The target is a bacterial N-(5'-phosphoribosyl)anthranilate isomerase.

Target sequence: MPSTTAASSGTSTSPRAPRSVRTSSAVRTRVKICGITNPGDARTAVAAGADALGVVLAPSSRQVTIAEAARALADVPPLVARVGVFVNADPAYVAEAVERIGLTYVQFHGDESPEVCAAAPVPVIKAMQVGTAFALEDLEPFGAAVRAFLLDATDPRKRGGTGRTFNWQLLTRNRPDGLHLILAGGLSPQNVAEAIRIARPFAVDVSSGVEEHPGHKDPIKIAAFMAAVRAADEEG

Starting minibinder: GMTLVEQLRDLIEKANDSGRSFPEDIAIRMRRALEDIEDPSTSEQHKRRLIESMKLMVEDLSEFRDEKMDEILDVIRKMQ

Structure prediction before any mutation:
């Protein structure tokens, strides 16, 4: 019977010691968890501290319909971004998705032009496929039409998460001030801290790296991913 | 004879009953896609996108692929 006391009132610290302050060189790296297909995984991602959730509205092993996306994100609280992912979609379909799901961003992951981005009904994240020929000046035509660029190392011929990453060292030089870069493609709990240390991105994006199988998230992997991001932020 | 949609629905049911290689949540998502494909209001472009997504769902499970999954993929490819 003695073990039933709930009198252990949590994690009170001694109030007399000054709190330790660690100097961080960077603001907190944001985390986007993409490929959300159901409300349980959305709740798990939010509880773990994700800043943005993505639903895929284009051909993908993670594709959801507009109705499914609306259900999956219905209980997402304010200040967590709701991102719809599209590939060369009709503007009417994008507009319908934005309205019915309550998207706060659209991510254009195809060949969408700066003009298509400028016409979007909400702010745009433009995904760029980053191969051996990629250079940061490839982003210049988009200018103010986009709010962020997602740099995707995924091989476009192997749809889905292939686990390949690109050379993050390419991002350490000549980066324009105020450029919001999101690293994507092949990130996992095992490699994200290194990616952050090397590239210091605005955010990281993960999909398959935190899944049990396509479109079904693994809460243990999500927690590990978030912990790796926090650890990397504290090192810097 | 059975339509391709009816054939695929039957194959999904058989694969899901075995339980070993075909997760229930994937089966549910494929069944919902088939309902949308049968809906007359769904555009032809959207039907094509749903068919492609079903193919990708099965292919991404395929570290261990068996004859049932190959049969499912064959029907999906005929729907394309």

All structures were predicted, and every outcome came from comparing computed interfaces, with nothing measured.

## Round 1: R29A and L50Q

Making the replacements R29A and L50Q in the starting binder weakened the modelled interaction. Arg29, on the binder's second helix, had hydrogen-bonded to the target backbone at Ser61, Gln63 and Pro214, while Leu50, on the third helix, only grazed target Gln63. The variant could not be placed reliably. Alanine cannot supply those hydrogen bonds, but either replacement could have contributed, and neither was kept.

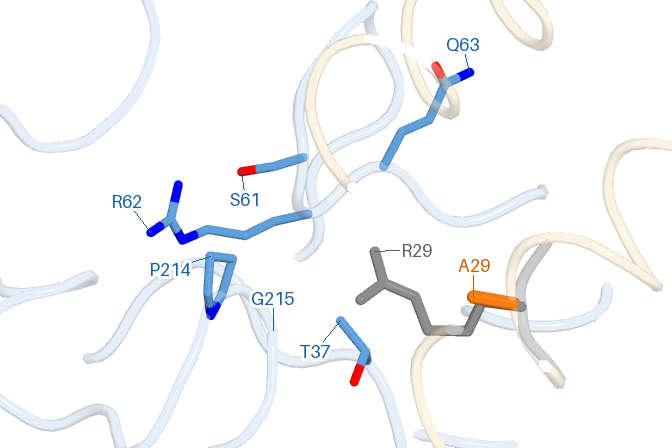
R29A, overlaid on the earlier pose, with the old side chain gray, the new one orange and target residues, including Ser61, Gln63 and Pro214, blue. The close-ups each come from a single predicted structure, whose polar contacts are dashed; the discussion ignores those that don't recur across predictions.

## Round 2: L50N and L61K

The calculation disfavored L50N with L61K relative to the start. Both leucines lay on the third helix at the fringe of the interface, Leu50 near target Gln63 and Leu61 near target His213 and Pro214. With polar side chains at both positions, no dependable binding mode emerged, and the start remained the running best.

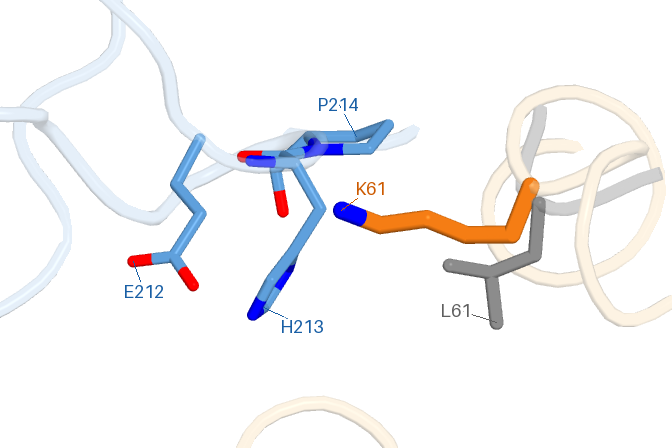
L61K, superimposed on the earlier pose, near target Glu212, His213 and Pro214.

## Round 3: L56S

L56S gave a weaker modelled interaction and was set aside. From the third helix, Leu56 had rested against target Ser60, Ser61 and Arg159. The variant's position was uncertain, but serine is probably too small and polar to cover the same surface. Even polar target residues have aliphatic parts for a leucine to lean on.

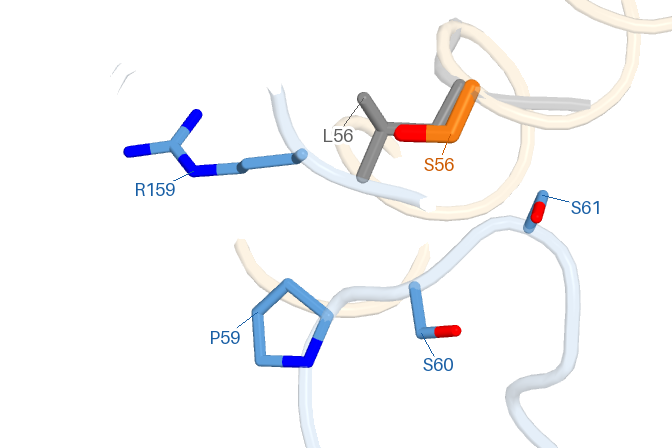
L56S, mapped onto the earlier pose, with target Pro59, Ser60, Ser61 and Arg159.

## Round 4: L61K

On its own, L61K was disfavored by the calculation, so the start stood. The faint contact of Leu61 with target His213 and Pro214 hardly explains why the lysine variant lacked a reliable pose. The leucine may support the binder's own helical packing, or a charge may be poorly accommodated here.

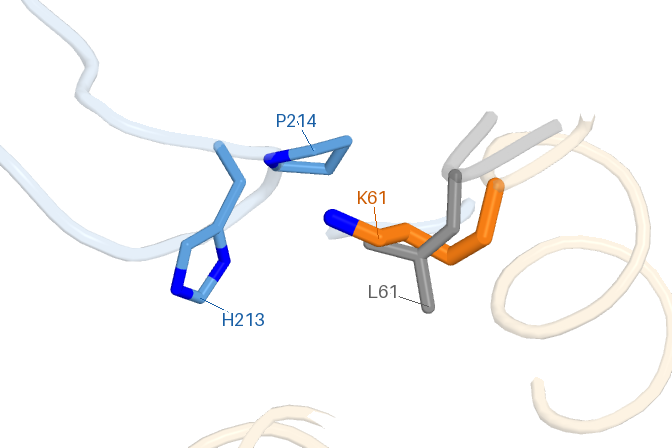
L61K beside target His213 and Pro214.

## Round 5: A33F and L50Y

With A33F and L50Y, the modelled interaction became much stronger, and this variant became the running best. Ala33, on the second helix, had made no consistent target contact, whereas Phe33 lay against Gln63, Val64 and Thr65. Tyr50 met target Gln63 and Thr65, where leucine had only brushed Gln63. Elsewhere, binder Asp25, His46 and Leu61 gained contacts with target His216, Tyr93 and His213, respectively. The two rings probably filled empty space along the same target loop, though their contributions cannot be separated.

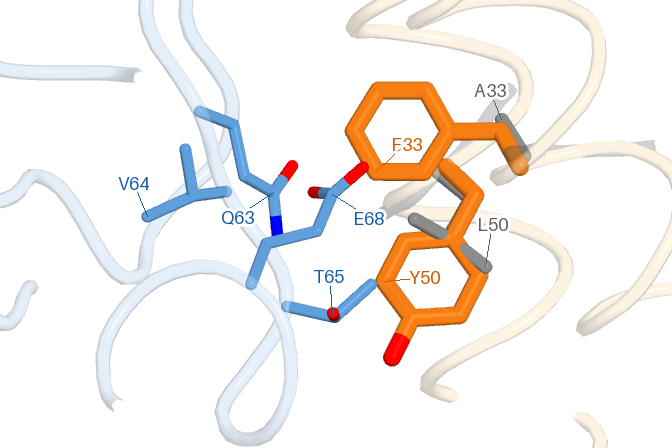
A33F and L50Y with target Gln63, Val64, Thr65 and Glu68.

## Round 6: R32F

R32F weakened the modelled interaction relative to the new running best and was dropped. Arg32, on the second helix, had lain against target Glu68, close to the like charge of target Arg71. Phenylalanine touched Ala67, Glu68 and Arg71, and binder Arg29 and Asp36 picked up contacts with target Glu68 and Thr65, respectively. The added packing apparently did not repay the loss of a positive charge beside the glutamate.

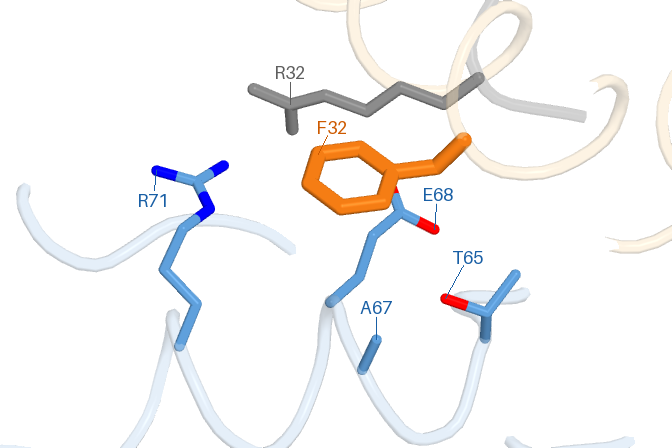
R32F with target Thr65, Ala67, Glu68 and Arg71.

## Round 7: I26Y and M57S

The pair I26Y and M57S was strongly disfavored by the calculation. Ile26, on the second helix, had contacted target His213, and Met57, on the third, target Ser61. The prediction no longer settled on a complex. Crowding by tyrosine and a gap left by serine are both plausible causes, and neither replacement went forward.

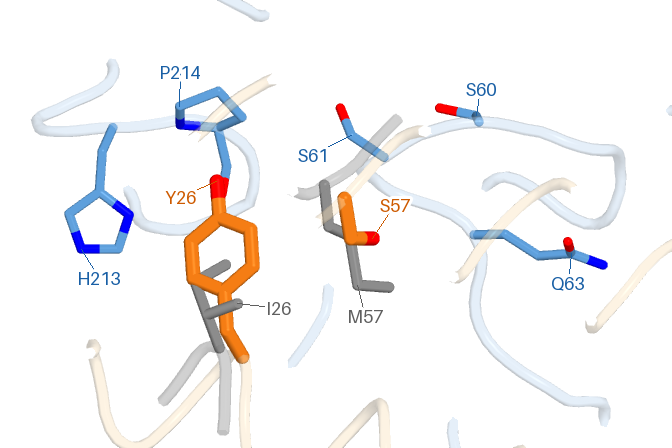
I26Y and M57S among target Ser60, Ser61, Gln63, His213 and Pro214.

## Round 8: P23E and Y50H

Combining P23E with Y50H made the modelled interaction much weaker, leaving the running best unchanged. Pro23, in a binder loop, had sat against target His213, while Tyr50 covered target Gln63 and Thr65. No trustworthy pose remained to inspect. Glutamate may have loosened a loop that proline restrained, or the smaller, more polar histidine ring may have fitted less well.

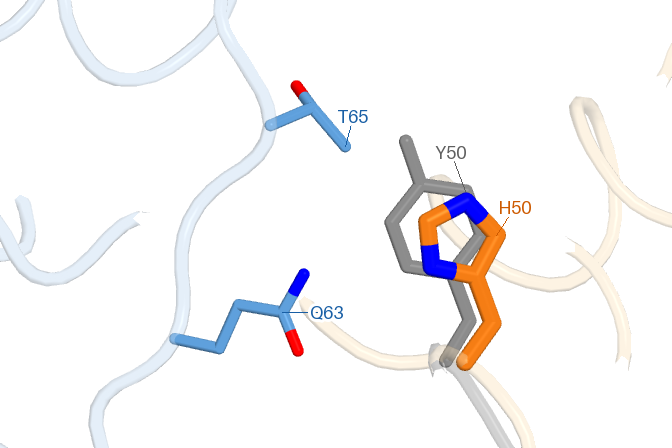
Y50H next to target Gln63 and Thr65.

## Round 9: F33W

The calculation disfavored F33W, and phenylalanine stayed. Where Phe33 had spanned target Gln63, Val64 and Thr65, tryptophan retained only Gln63. Binder Asp60 gained a salt bridge to target Arg62, but Asp25 lost target His216, and Leu56 lost target Ser61 and Arg159. The larger ring seems to have shifted the binder, disturbing packing well beyond its own site.

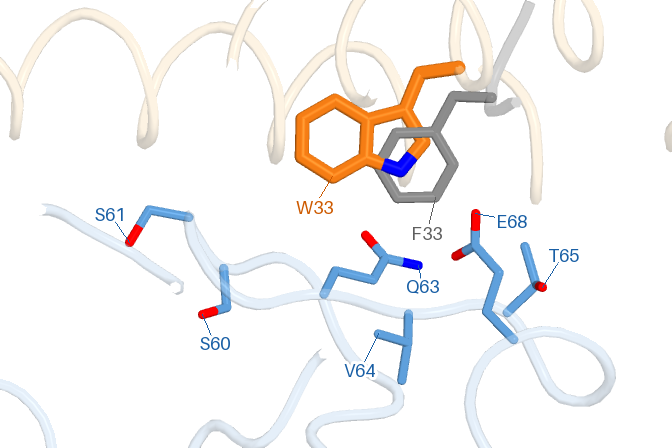
F33W with target residues including Gln63, Val64 and Thr65.

## Round 10: F33Q and E52D

F33Q together with E52D greatly weakened the modelled interaction, and both were discarded. Glutamine removed the ring that had covered target Gln63 through Thr65, while aspartate shortened a third-helix side chain that had reached target Pro59. The binder's placement became uncertain, and lost packing at either site could be responsible.

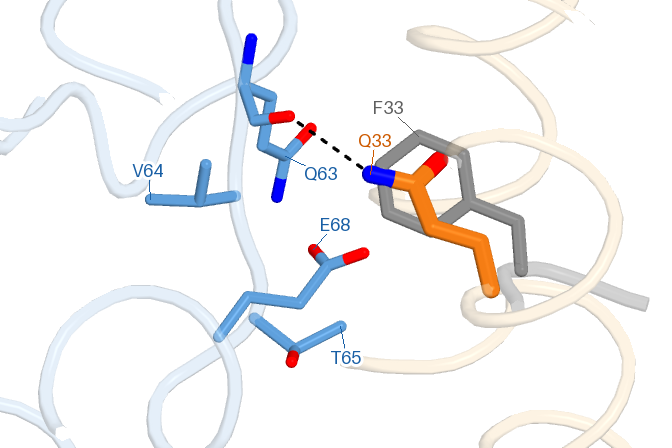
F33Q near target Gln63, Val64, Thr65 and Glu68.

## Round 11: H46A

H46A left the modelled interaction essentially unchanged, and the running best kept His46. This third-helix histidine had touched target Tyr93. Alanine made no lasting contact, but binder Arg49 now met Tyr93, while Leu56 and Leu61 lost their contacts with target Arg159 and His213. The histidine therefore looked dispensable, perhaps because a neighbor could stand in for it.

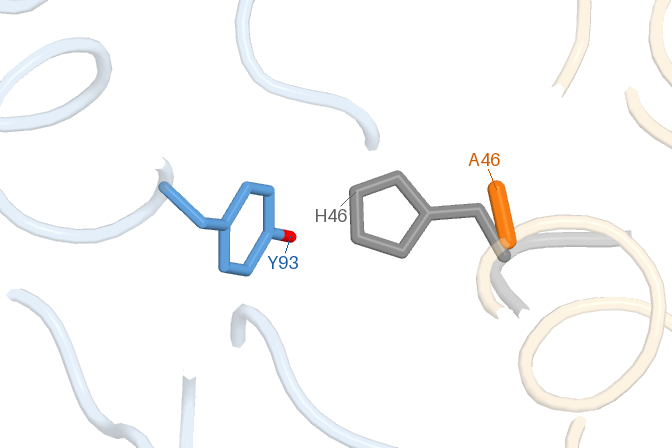
H46A and target Tyr93.

## Round 12: F33Y and D60S

F33Y and D60S were heavily disfavored by the calculation and were not retained. Asp60, on the third helix, had hydrogen-bonded to target Ser61 and nestled against Ser61 and Pro214. The variant had no convincing docked arrangement. Serine may have been too short to replace the carboxylate, or the added hydroxyl at position 33 may have been awkward to bury against the target loop.

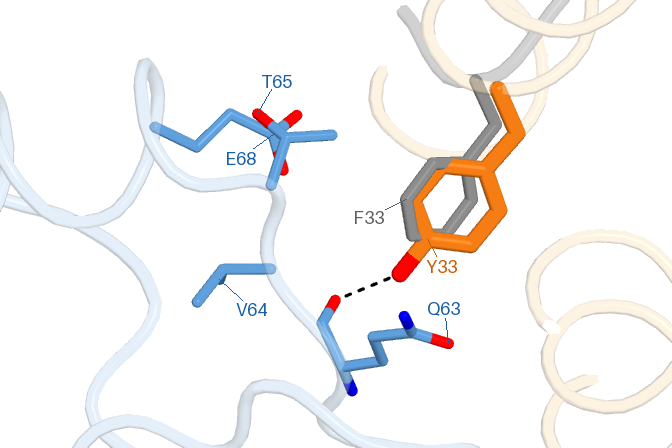
F33Y alongside target Gln63, Val64, Thr65 and Glu68.

## Round 13: R29M and H46Y

After R29M and H46Y, the modelled interaction was far weaker, so the running best held. Arg29 had contacted target Thr37 and Arg62 and hydrogen-bonded to the backbone of Ser61 and Gln63, while His46 had met target Tyr93. As in the first round, a variant lacking Arg29 could not be positioned with confidence. Methionine has length but no side-chain hydrogen-bond donor, which could explain the loss, although the bulkier Tyr46 may also have mattered.

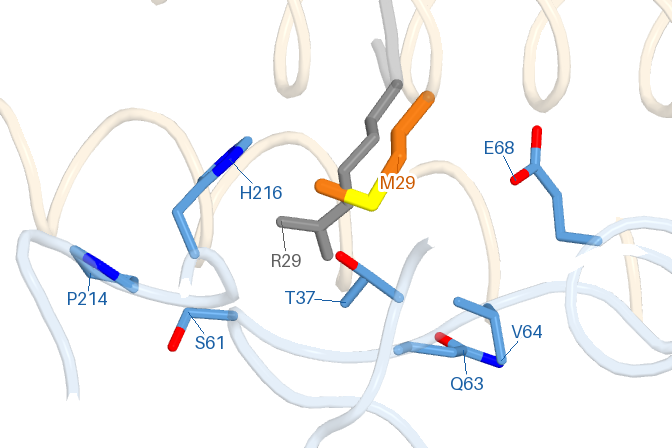
R29M with target residues including Thr37, Ser61, Gln63 and Pro214.

## Round 14: Q45H and E52D

Q45H with E52D, both on the third helix, weakened the modelled interaction and went no further. Gln45 had just skimmed target Asp90, and histidine found no stable partner. Asp52 kept only a glancing contact with target Pro59, suggesting that the extra methylene of glutamate provided useful reach. The loss was milder than when E52D accompanied F33Q, hinting that removing the ring had mattered there.

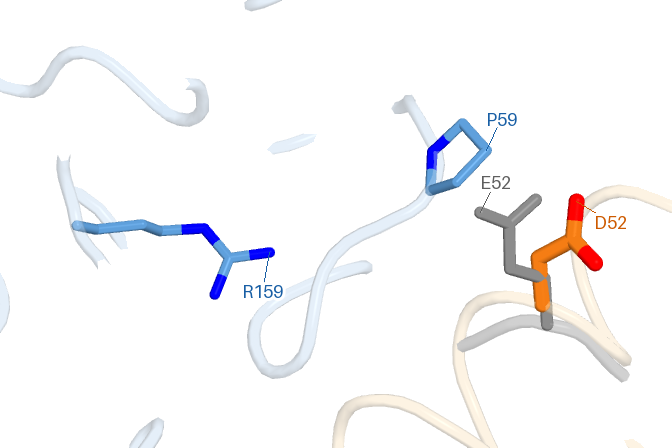
E52D with target Pro59 and Arg159.

## Round 15: Y50N and S53W

Y50N paired with S53W was sharply disfavored by the calculation and abandoned. Ser53, on the third helix, had hydrogen-bonded to the backbone of target Ser60 and to Gln63, fitting closely against the latter. No clear binding mode survived. Tryptophan probably overfilled this small polar site, but asparagine also removed the ring that had lain on target Gln63 and Thr65.

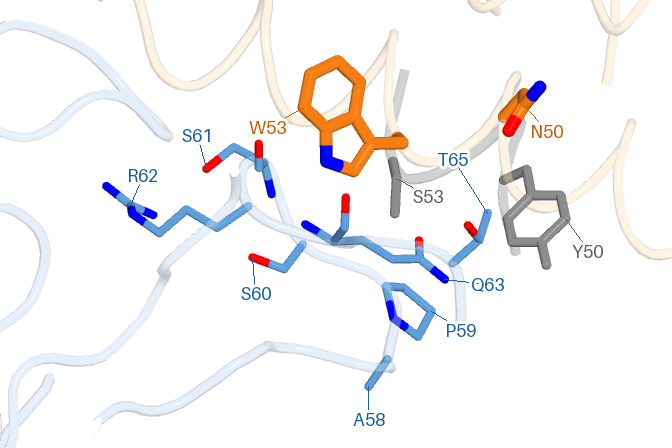
S53W and Y50N with target Ala58 through Gln63, and Thr65.

## Round 16: D36E

D36E strengthened the modelled interaction and was carried into the running best. On the second helix, Asp36 had scarcely reached target Thr65, whereas glutamate settled against it. An extra methylene with the same charge probably closed the gap. The gain came even though binder Asp25 lost its contact with target His216.

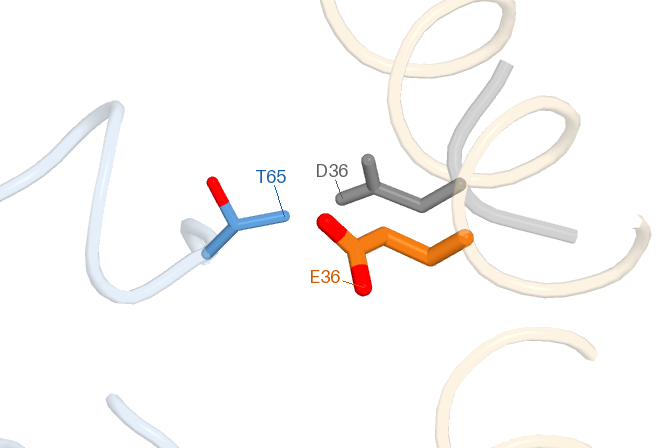
D36E beside target Thr65.

## Round 17: R49N

Added to that design, R49N was favored by the calculation and gave the next running best. Arg49, on the third helix, had contacted target Pro59 and hydrogen-bonded to the backbone of target Val87. Asparagine kept the proline contact and gave up the hydrogen bond, so the contacts do not explain the gain. A short, neutral side chain may simply cost less to hold in place and desolvate.

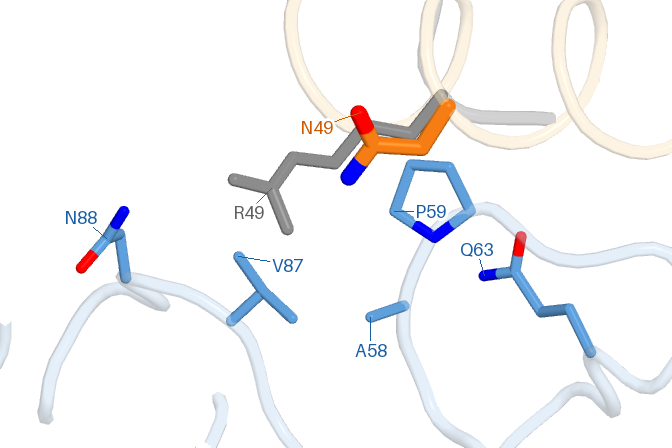
R49N with target Ala58, Pro59, Gln63, Val87 and Asn88.

## Round 18: R32K and E36H

R32K and E36H made the modelled interaction much weaker, and neither was kept. In the running best, Arg32 had lain against target Glu68 and formed a salt bridge with it. Lysine lost both interactions yet stayed near the positive target Arg71. His36 still touched target Thr65, but binder Phe33 no longer did, and Arg29 lost target Arg62. The broken salt bridge may have contributed, though this pair cannot establish that.

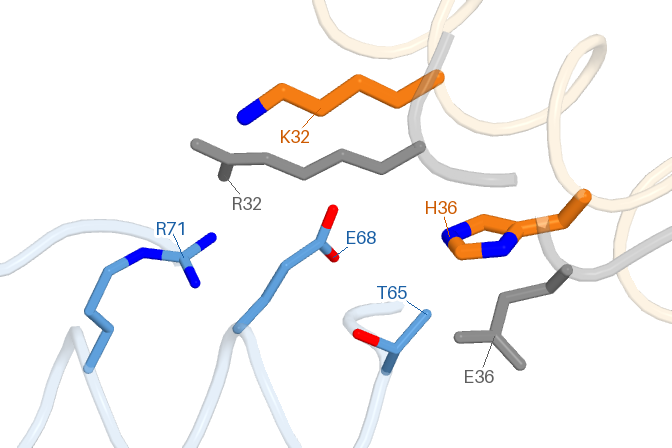
R32K and E36H with target Thr65, Glu68 and Arg71.

## The best design and what the target wants

The design from round 17 was the best overall. It carried A33F, D36E, R49N and L50Y, its interface was confidently predicted, and its modelled interaction was far stronger than that of the start.

Final sequence: GMTLVEQLRDLIEKANDSGRSFPEDIAIRMRRFLEEIEDPSTSEQHKRNYIESMKLMVEDLSEFRDEKMDEILDVIRKMQ

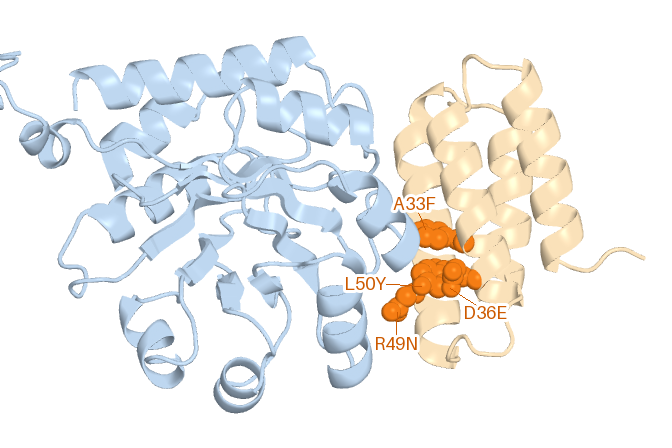
The whole final complex, with the target pale blue, the binder pale orange and the side chains that differ from the start as orange spheres.

The predictions favor a binder whose second and third helices closely cover the target loop from Pro59 to Thr65. The largest gain came from binder Phe33 and Tyr50 together, around target Gln63 and Thr65. Fit seems to count for more than bulk, since phenylalanine was preferred to tryptophan at binder position 33. Single replacements also favored glutamate over aspartate at 36, asparagine over arginine at 49, and leucine over serine at 56.

Around this packing, the favored designs keep binder Arg29 donating hydrogen bonds to the target backbone, Arg32 facing target Glu68, a small Ser53 bonding to target Ser60 and Gln63, and Asp60 bonding to target Ser61. Binder Glu52 reaches target Pro59, Met57 lies on target Ser61, and Pro23, Asp25 and Ile26 sit near target His213. Of these, only Arg32 was replaced alone, and Asp25 was never varied, so the other preferences are tentative. Binder His46 appears optional.

The calculations argue against swapping the binder's Leu56 for a small polar residue, placing a positive charge at 61, or trading Arg32 for an aromatic ring merely to add contacts. More cautiously, they discourage stripping the hydrogen-bond donors from position 29 or crowding position 53.